# Substitutions in a nanobody modelled against RaiA

The target was the ribosome-associated translation inhibitor RaiA from a Candidatus Woesearchaeota archaeon.

Target sequence: MAIKYVGVNKLADVQQASVIKISNKYYEKIARCLKKEVDVSLQIKLEDVEGKRERFHIRIQVDQPSRLLRSHAAEWDLNMSLHKAYEAILREIEHKFRTKPLKWRSLIKRQQKDEL

Starting nanobody, numbered sequentially along the chain: QVQLQESGGGLVQAGGSLRLSCAASGHTDTVQGYGWFRQAPGKEREFVGAIRVLLGGTSYADSVKDRFTISRDNAKNTVYLEMNNLKPEDTAVYYCAADLWYHPETYIEEHYEYWGQGTQVTVSS

Backbone model:
């Protein structure tokens, strides 16, 4: 089970590293909350607003047998857009699936890992 | 929906060098990594090395580390395997494979969904 990145390879190397690092941390949280390995798709598109600045449109999809989990965020800062989109997925999991609090809460202490 | 075609195989003397190419076509922007595998006569297919599309990170089997180098030309959708200091035990059919997912483990053959037909490399003593 793993992550599929779409549109990330066209970003600068520092940005690609941020996408991978943030995504790996959130993947661990998502898999633990759902109590299984899942497939996560992350798509990034850049929106050119008035030819001056670019917004990072991020779409996240988590494949589930019973329900499809989706989120979208659009921010001027890549890292902010990533966090916003992933946090929306985690909120949807918490509200819709209501996993037992013991397992989810114990995983919070184990979420820190070095990635890269 | 991804097609892979290897080329550059052939006969080479021990201690020689050879460069293999793997041309990718079709829906290549979905590919997250490329792997090289090889199969010698009468043996199981084994991992040689891999390259990630993002950041170009490479990994190698211990038996080829420091002799083989994987690189990628993003503009041409082509992955290369440069093989140096070749040995008779490197004789095999070499396969290029594509993984559509970013997996932590790059050596697991079952993660690779698309495969080329292979190219023969023969190293004479």
């Amino acid at each position: 089970m793993a992550i599929k990145y779409v549109g990330v390879n066209k970003l600068a190397d520092v940005q690609q590293a941020s996408v991978i690092k943030i995504s790996n941390k959130y993947y661990e949280k998502i898999a633990r909350c759902l109590k299984k390995e899942v497939d996560v798709s992350l798509q990034i598109k850049l929106e050119d607003v008035e030819g001056k600045r670019e917004r990072f449109h991020i779409r996240i999809q988590v494949d589930q047998p019973s329900r499809l989990l989706r989120s979208h965020a659009a921010e001027w800062d890549l890292n902010m857009s990533l966090h916003k989109a992933y946090e929306a997925i985690l909120r949807e999991i918490e509200h819709k699936f209501r996993t037992k609090p013991l397992k989810w809460r114990s995983l919070i202490k184990r979420q820190q890992k070095d990635e890269l | 929906q991804v097609q892979l075609q290897e080329s550059g195989g052939g006969l080479v003397q021990a201690g020689g060098s050879l460069r293999l190419s793997c041309a990718a076509s079709g829906h290549t922007d979905t590919v997250q990594g490329y792997g090289w595998f090889r199969q010698a006569p009468g043996k199981e297919r084994e991992f040689v090395g891999a390259i990630r599309v993002l950041l170009g990170g490479t990994s190698y089997a211990d038996s080829v580390k420091d002799r083989f180098t994987i690189s990628r030309d993003n503009a041409k959708n082509t992955v290369y395997l440069e093989m140096n200091n070749l040995k008779p035990e490197d004789t095999a059919v070499y396969y290029c494979a594509a993984d559509l997912w970013y997996h932590p483990e790059t050596y697991i053959e079952e993660h690779y969904e698309y495969w080329g037909q292979g190219t023969q490399v023969t190293v004479s003593s």

All structures and effects on binding described here were computed, and none was measured.

## Q32L + P104K

The first candidate changed nanobody residues Q32 in CDR1 and P104 in CDR3. Neither had assignable contacts, because the starting design could not be placed reliably on the target. According to the prediction, Q32L + P104K made the binder far better at holding the target, and it became the running best. L32 rested against target strand residues K4 and Y5, while K104 only grazed target M1. Leucine plausibly suited the aromatic ring and the nonpolar stem of the lysine, although the two substitutions were not separated.

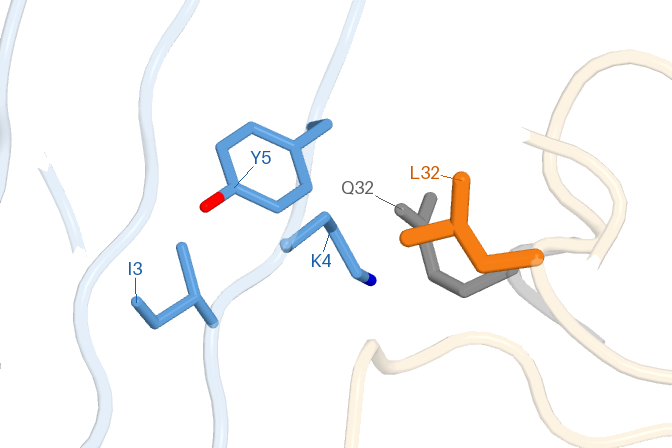
Q32L is shown beside target I3, K4 and Y5, with the old side chain gray, the new one orange and target residues blue. Dashes in these pictures mark polar contacts in a single prediction; only those that persist from model to model count as bonds in the text.

## L32N + H103Y

L32 lay against target K4 and Y5, and H103 in CDR3 against target A2. The L32N + H103Y change seemed to hurt predicted binding severely and was discarded. No dependable binding geometry remained. A polar amide may have covered the strand poorly, or tyrosine may have been too large beside A2.

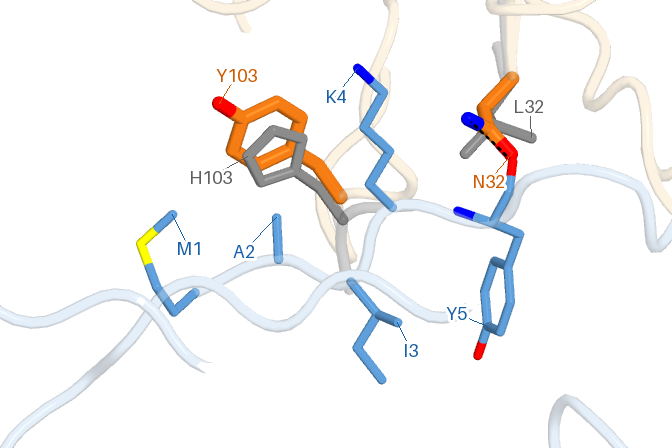
L32N and H103Y are shown with target residues M1 through Y5.

## L100E + K104R

In CDR3, L100 made only marginal contact with target K4, as did K104 with target M1. L100E + K104R probably left the binder attached more tightly in the model, and both substitutions were carried forward. R104 now leaned on M1 and formed a main-chain hydrogen bond with its backbone. E100 still only brushed K4. Closer engagement of the target's N-terminus or charge complementarity with K4 could have accounted for the gain.

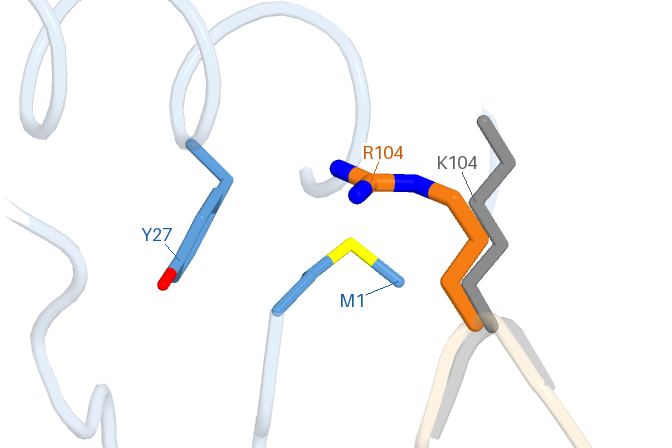
K104R is shown near target M1 and Y27.

## L32I + R104L

This candidate altered L32, which covered target K4 and Y5, and R104, which contacted and hydrogen-bonded to target M1. Carrying L32I + R104L, the modelled complex appeared far less stable than the running best, which was kept. The nanobody's placement became uncertain. Isoleucine branches closer to the backbone than leucine and may have fitted the strand badly, while leucine at 104 lacked arginine's reach and charge.

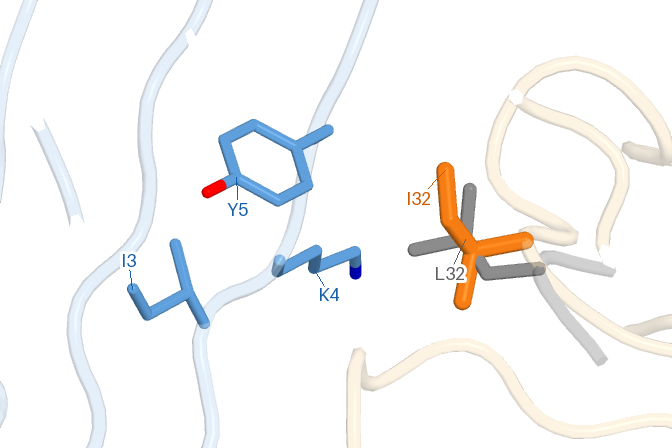
L32I is shown beside target I3, K4 and Y5.

## L55F + E100L

L55 in CDR2 sat on target helix residues D13, Q16, A17 and I20, with a hydrogen bond from its backbone to Q16. E100 lightly touched target K4. The L55F + E100L variant was predicted to bind much less tightly than the running best and was dropped. F55 contacted Q16, A17, I20 and K21, without the D13 contact or the hydrogen bond, suggesting that the larger ring sat farther along the helix. L100 remained at the edge of K4, but the loss of negative charge may also have mattered.

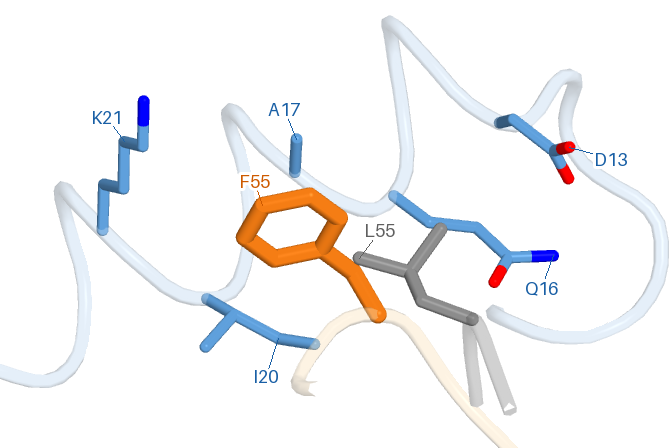
L55F is shown against target D13, Q16, A17, I20 and K21.

## L32I + L54D + E100K + Y102I

Besides L32 on the target strand and E100 near target K4, this candidate changed L54 in CDR2 and Y102 in CDR3. L54 nestled against target Y5, V8, N9 and I20. Y102 contacted target M1, Y5 and I20, and its backbone hydrogen-bonded to that of I3. According to the prediction, the combination made the binder far worse at holding the target, and it was not kept. No reliable arrangement emerged. A carboxylate in a largely nonpolar site, a positive charge near K4 and the missing aromatic ring were all plausible liabilities.

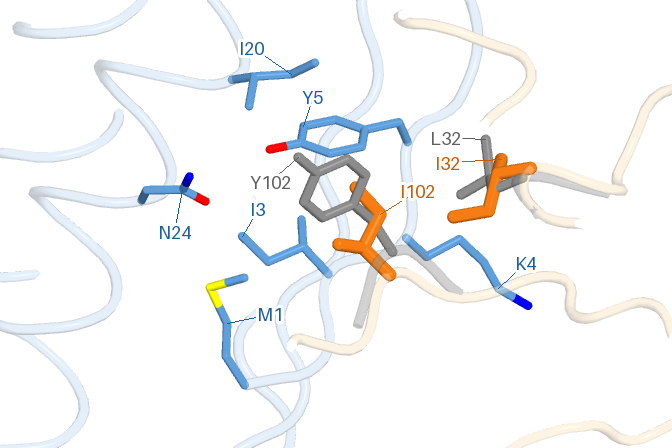
Y102I and L32I are overlaid on the earlier design's pose, with target M1, I3, K4, Y5, I20 and N24.

## L54V + L55R + Y102R + H103Y

L54 and L55 covered the target's helical surface around I20, Y102 spanned target M1, Y5 and I20, and H103 touched target A2. These substitutions seemed to do great harm to predicted binding, so the running best stood. The model could not settle on a complex. Arginines may have been poorly tolerated around hydrophobic I20, though the smaller valine or the bulkier tyrosine could also have contributed.

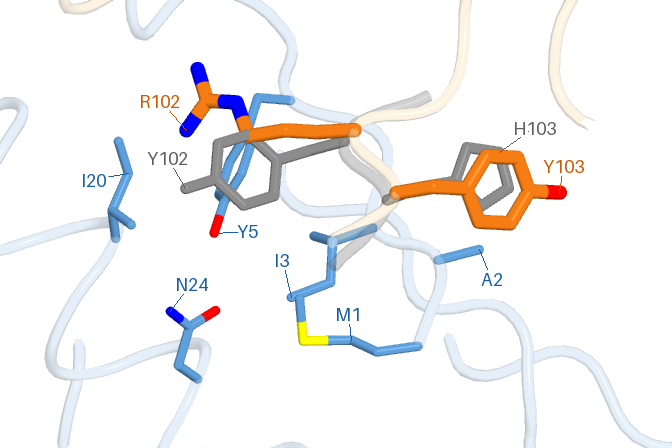
Y102R and H103Y are overlaid on the earlier design's pose, with target M1, A2, I3, Y5, I20 and N24.

## T30S + E105D

Neither T30 in CDR1 nor E105 in CDR3 touched the target consistently. T30S + E105D probably left the modelled binding about as tight as before, and the running best was retained. S30 and D105 also made no lasting contact, consistent with conservative changes outside the interface. The hydrogen bond from binder L55 to target Q16 disappeared without evident cost, so it may have contributed little.

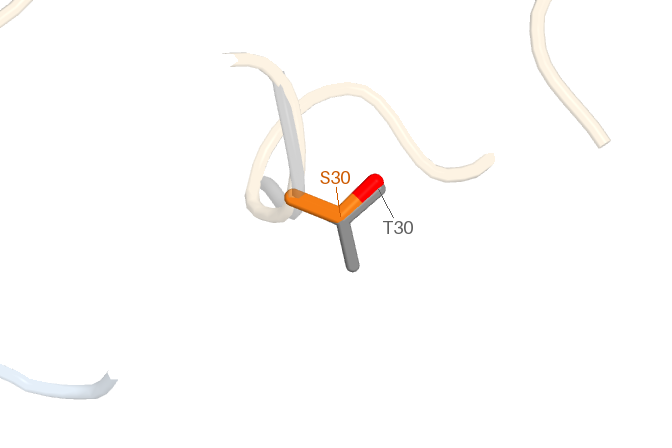
T30S is shown with no target residue close enough to be drawn.

## L32I + L55S + Y102I + R104Q

L32 lay on the target strand, L55 on the helix, Y102 across both, and R104 at target M1. With all of them replaced, the predicted complex appeared much less stable than the running best, and the candidate was set aside. Its binding mode was unresolved. Serine and isoleucine offered less surface than L55 and Y102, which may have uncovered target I20, but no single cause could be identified.

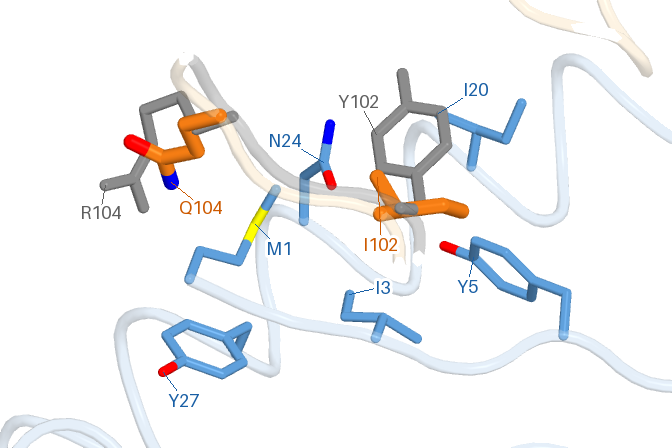
Y102I and R104Q are overlaid on the earlier design's pose, with target M1, I3, Y5, I20, N24 and Y27.

## L32I + L54I

Both leucines contacted target Y5, with L32 also reaching K4 and L54 reaching V8, N9 and I20. The L32I + L54I variant was expected to bind far less tightly than the running best and was not adopted. It had no trustworthy placement. Because the isomers share size and nonpolar character, the result suggested that side-chain shape or backbone preference mattered at one or both positions.

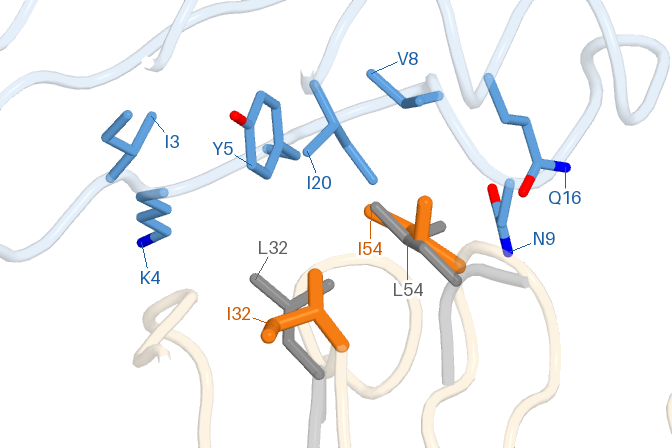
L54I and L32I are shown with target I3, K4, Y5, V8, N9, Q16 and I20.

## L55G + Y102V

L55 and Y102 both touched target I20, with L55 extending along the helix and Y102 toward Y5 and M1. According to the prediction, L55G + Y102V left the binder much worse at holding the target, and the running best was unchanged. Contacts could no longer be assigned reliably. Both substitutions removed nonpolar surface, and glycine may also have loosened CDR2.

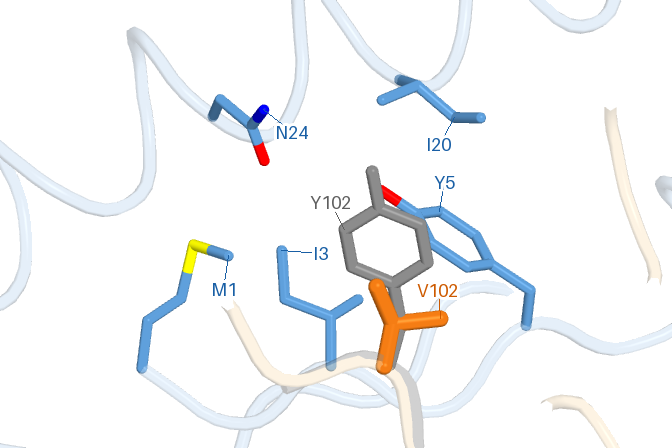
Y102V is overlaid on the earlier design's pose, with target M1, I3, Y5, I20 and N24.

## T30S + V31T + G57R + D99T

T30 and V31 in CDR1, G57 in CDR2 and D99 in CDR3 all lacked persistent target contacts. Together, the substitutions seemed to help predicted binding, and this candidate became the running best. The new residues made no lasting contacts either. Elsewhere, binder E100 gained a salt bridge with target K4, while H103 lost its contact with A2. The benefit was presumably indirect, perhaps through altered loop conformations, and could not be credited to any one substitution.

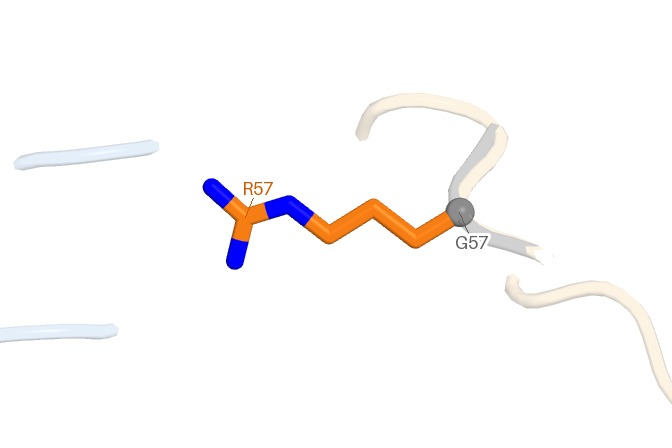
G57R is shown with no target residue close enough to be drawn.

## L32N + V53L + E100Q + Y102F

L32 rested on target K4 and Y5, and E100 formed the salt bridge with K4. Y102 contacted target M1, I3, Y5 and I20 and paired with the I3 backbone, whereas V53 in CDR2 had no regular contact. This set probably left the binder far more weakly attached in the model, and it was rejected. The complex was poorly defined. Glutamine could not preserve the salt bridge, but the polar residue at 32, the larger one at 53 and the missing tyrosine hydroxyl were also possible causes.

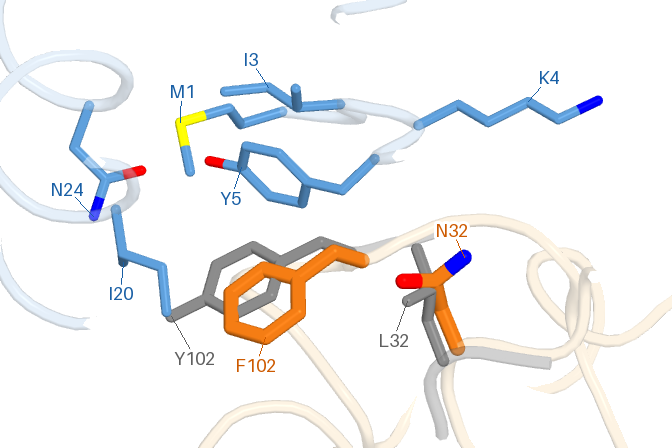
Y102F and L32N are shown with target M1, I3, K4, Y5, I20 and N24.

## L54S + L55A

L54 contacted target Y5, V8, N9 and I20, and L55 continued across D13, Q16, A17 and I20. Carrying L54S + L55A, the computed complex appeared far less stable than the running best, which stayed in place. No consistent docking was obtained. Only the adjacent leucines had changed, which supported the inference that their combined nonpolar bulk helped anchor CDR2.

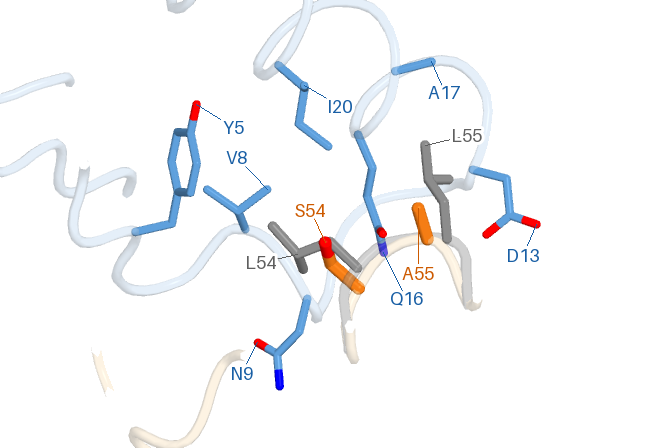
L54S and L55A are overlaid on the earlier design's pose, with target Y5, V8, N9, D13, Q16, A17 and I20.

## W101F + R104Y

W101 in CDR3 lay across target strand residues A2, I3, K4 and D39, and R104 engaged target M1. The W101F + R104Y variant was predicted to bind much more weakly than the running best and was discarded. Its position on the target was uncertain. Phenylalanine may have covered too little of the strand surface, or a rigid ring at 104 may have suited the N-terminus poorly.

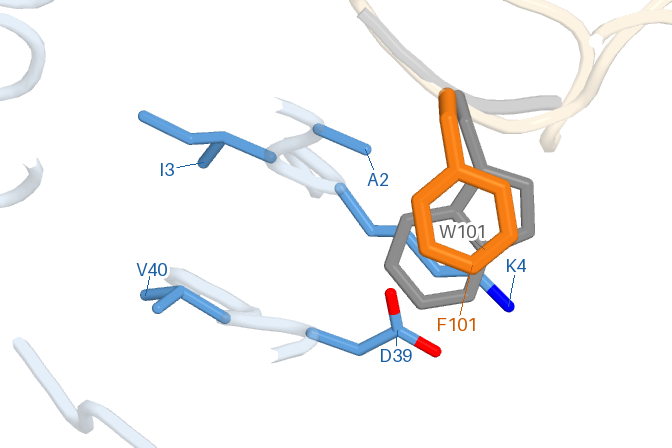
W101F is shown with target A2, I3, K4, D39 and V40.

## L32Q + R104P

This candidate restored the starting residues in place of L32, on target K4 and Y5, and R104, on target M1. According to the prediction, L32Q + R104P made the binder far worse at holding the target, and it was not carried forward. Q32 touched Y5 and hydrogen-bonded to its backbone but lost K4. P104 still touched M1 without the backbone hydrogen bond, which proline cannot donate. Binder H103 gained a hydrogen bond to the M1 backbone, but the new polar contacts apparently did not compensate for the losses.

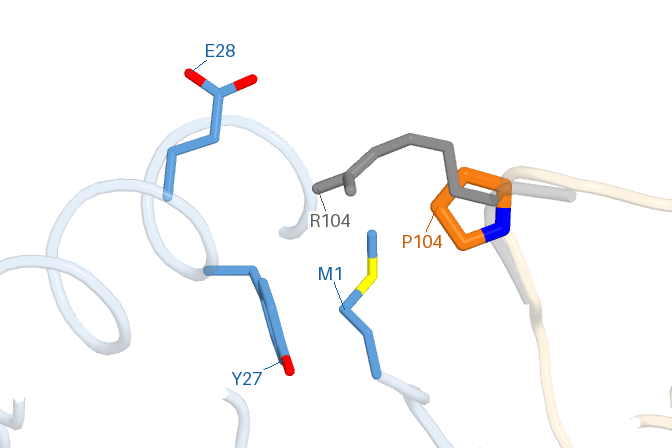
R104P is shown with target M1, Y27 and E28.

## Final design and the target's preferences

The overall best design came from the T30S + V31T + G57R + D99T candidate and differed from the start by T30S + V31T + Q32L + G57R + D99T + L100E + P104R. Its interface was modelled with confidence, and its predicted binding was far better than that of the starting nanobody.

Final sequence: QVQLQESGGGLVQAGGSLRLSCAASGHTDSTLGYGWFRQAPGKEREFVGAIRVLLGRTSYADSVKDRFTISRDNAKNTVYLEMNNLKPEDTAVYYCAATEWYHRETYIEEHYEYWGQGTQVTVSS

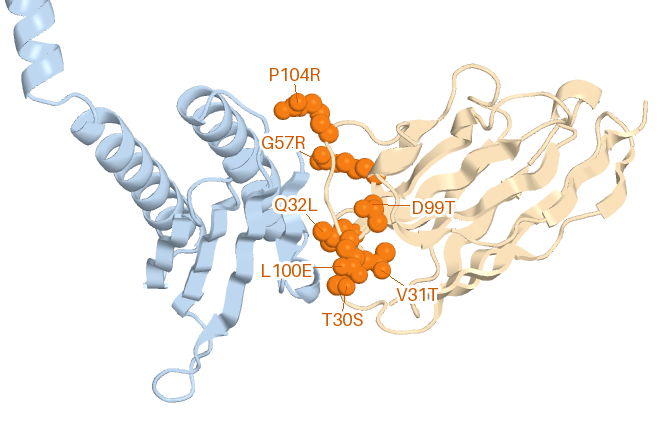
The whole final complex is shown with the target pale blue, the binder pale orange and side chains that differ from the start as orange spheres.

The predictions favored a binder that covered both the target's N-terminal strand and the neighbouring helical surface with well-fitted nonpolar side chains. Leucine was preferred at binder position 32, against target K4 and Y5, and at 54 and 55, around target I20. Large aromatics were favored in CDR3, with W101 over target A2, I3, K4 and D39, and Y102 bridging strand and helix while pairing with the I3 backbone. At the margins, the predictions favored an acidic residue at 100 opposite target K4, and arginine at 104, with its backbone free to bond to target M1.

The predictions disfavored candidates that shrank these anchors, made the leucines polar or charged, exchanged L32 or L54 for isoleucine, enlarged L55, removed the charge at 100 or placed proline at 104. Positions outside the interface tolerated change more readily. Because every candidate combined substitutions, these preferences remained inferences about individual positions.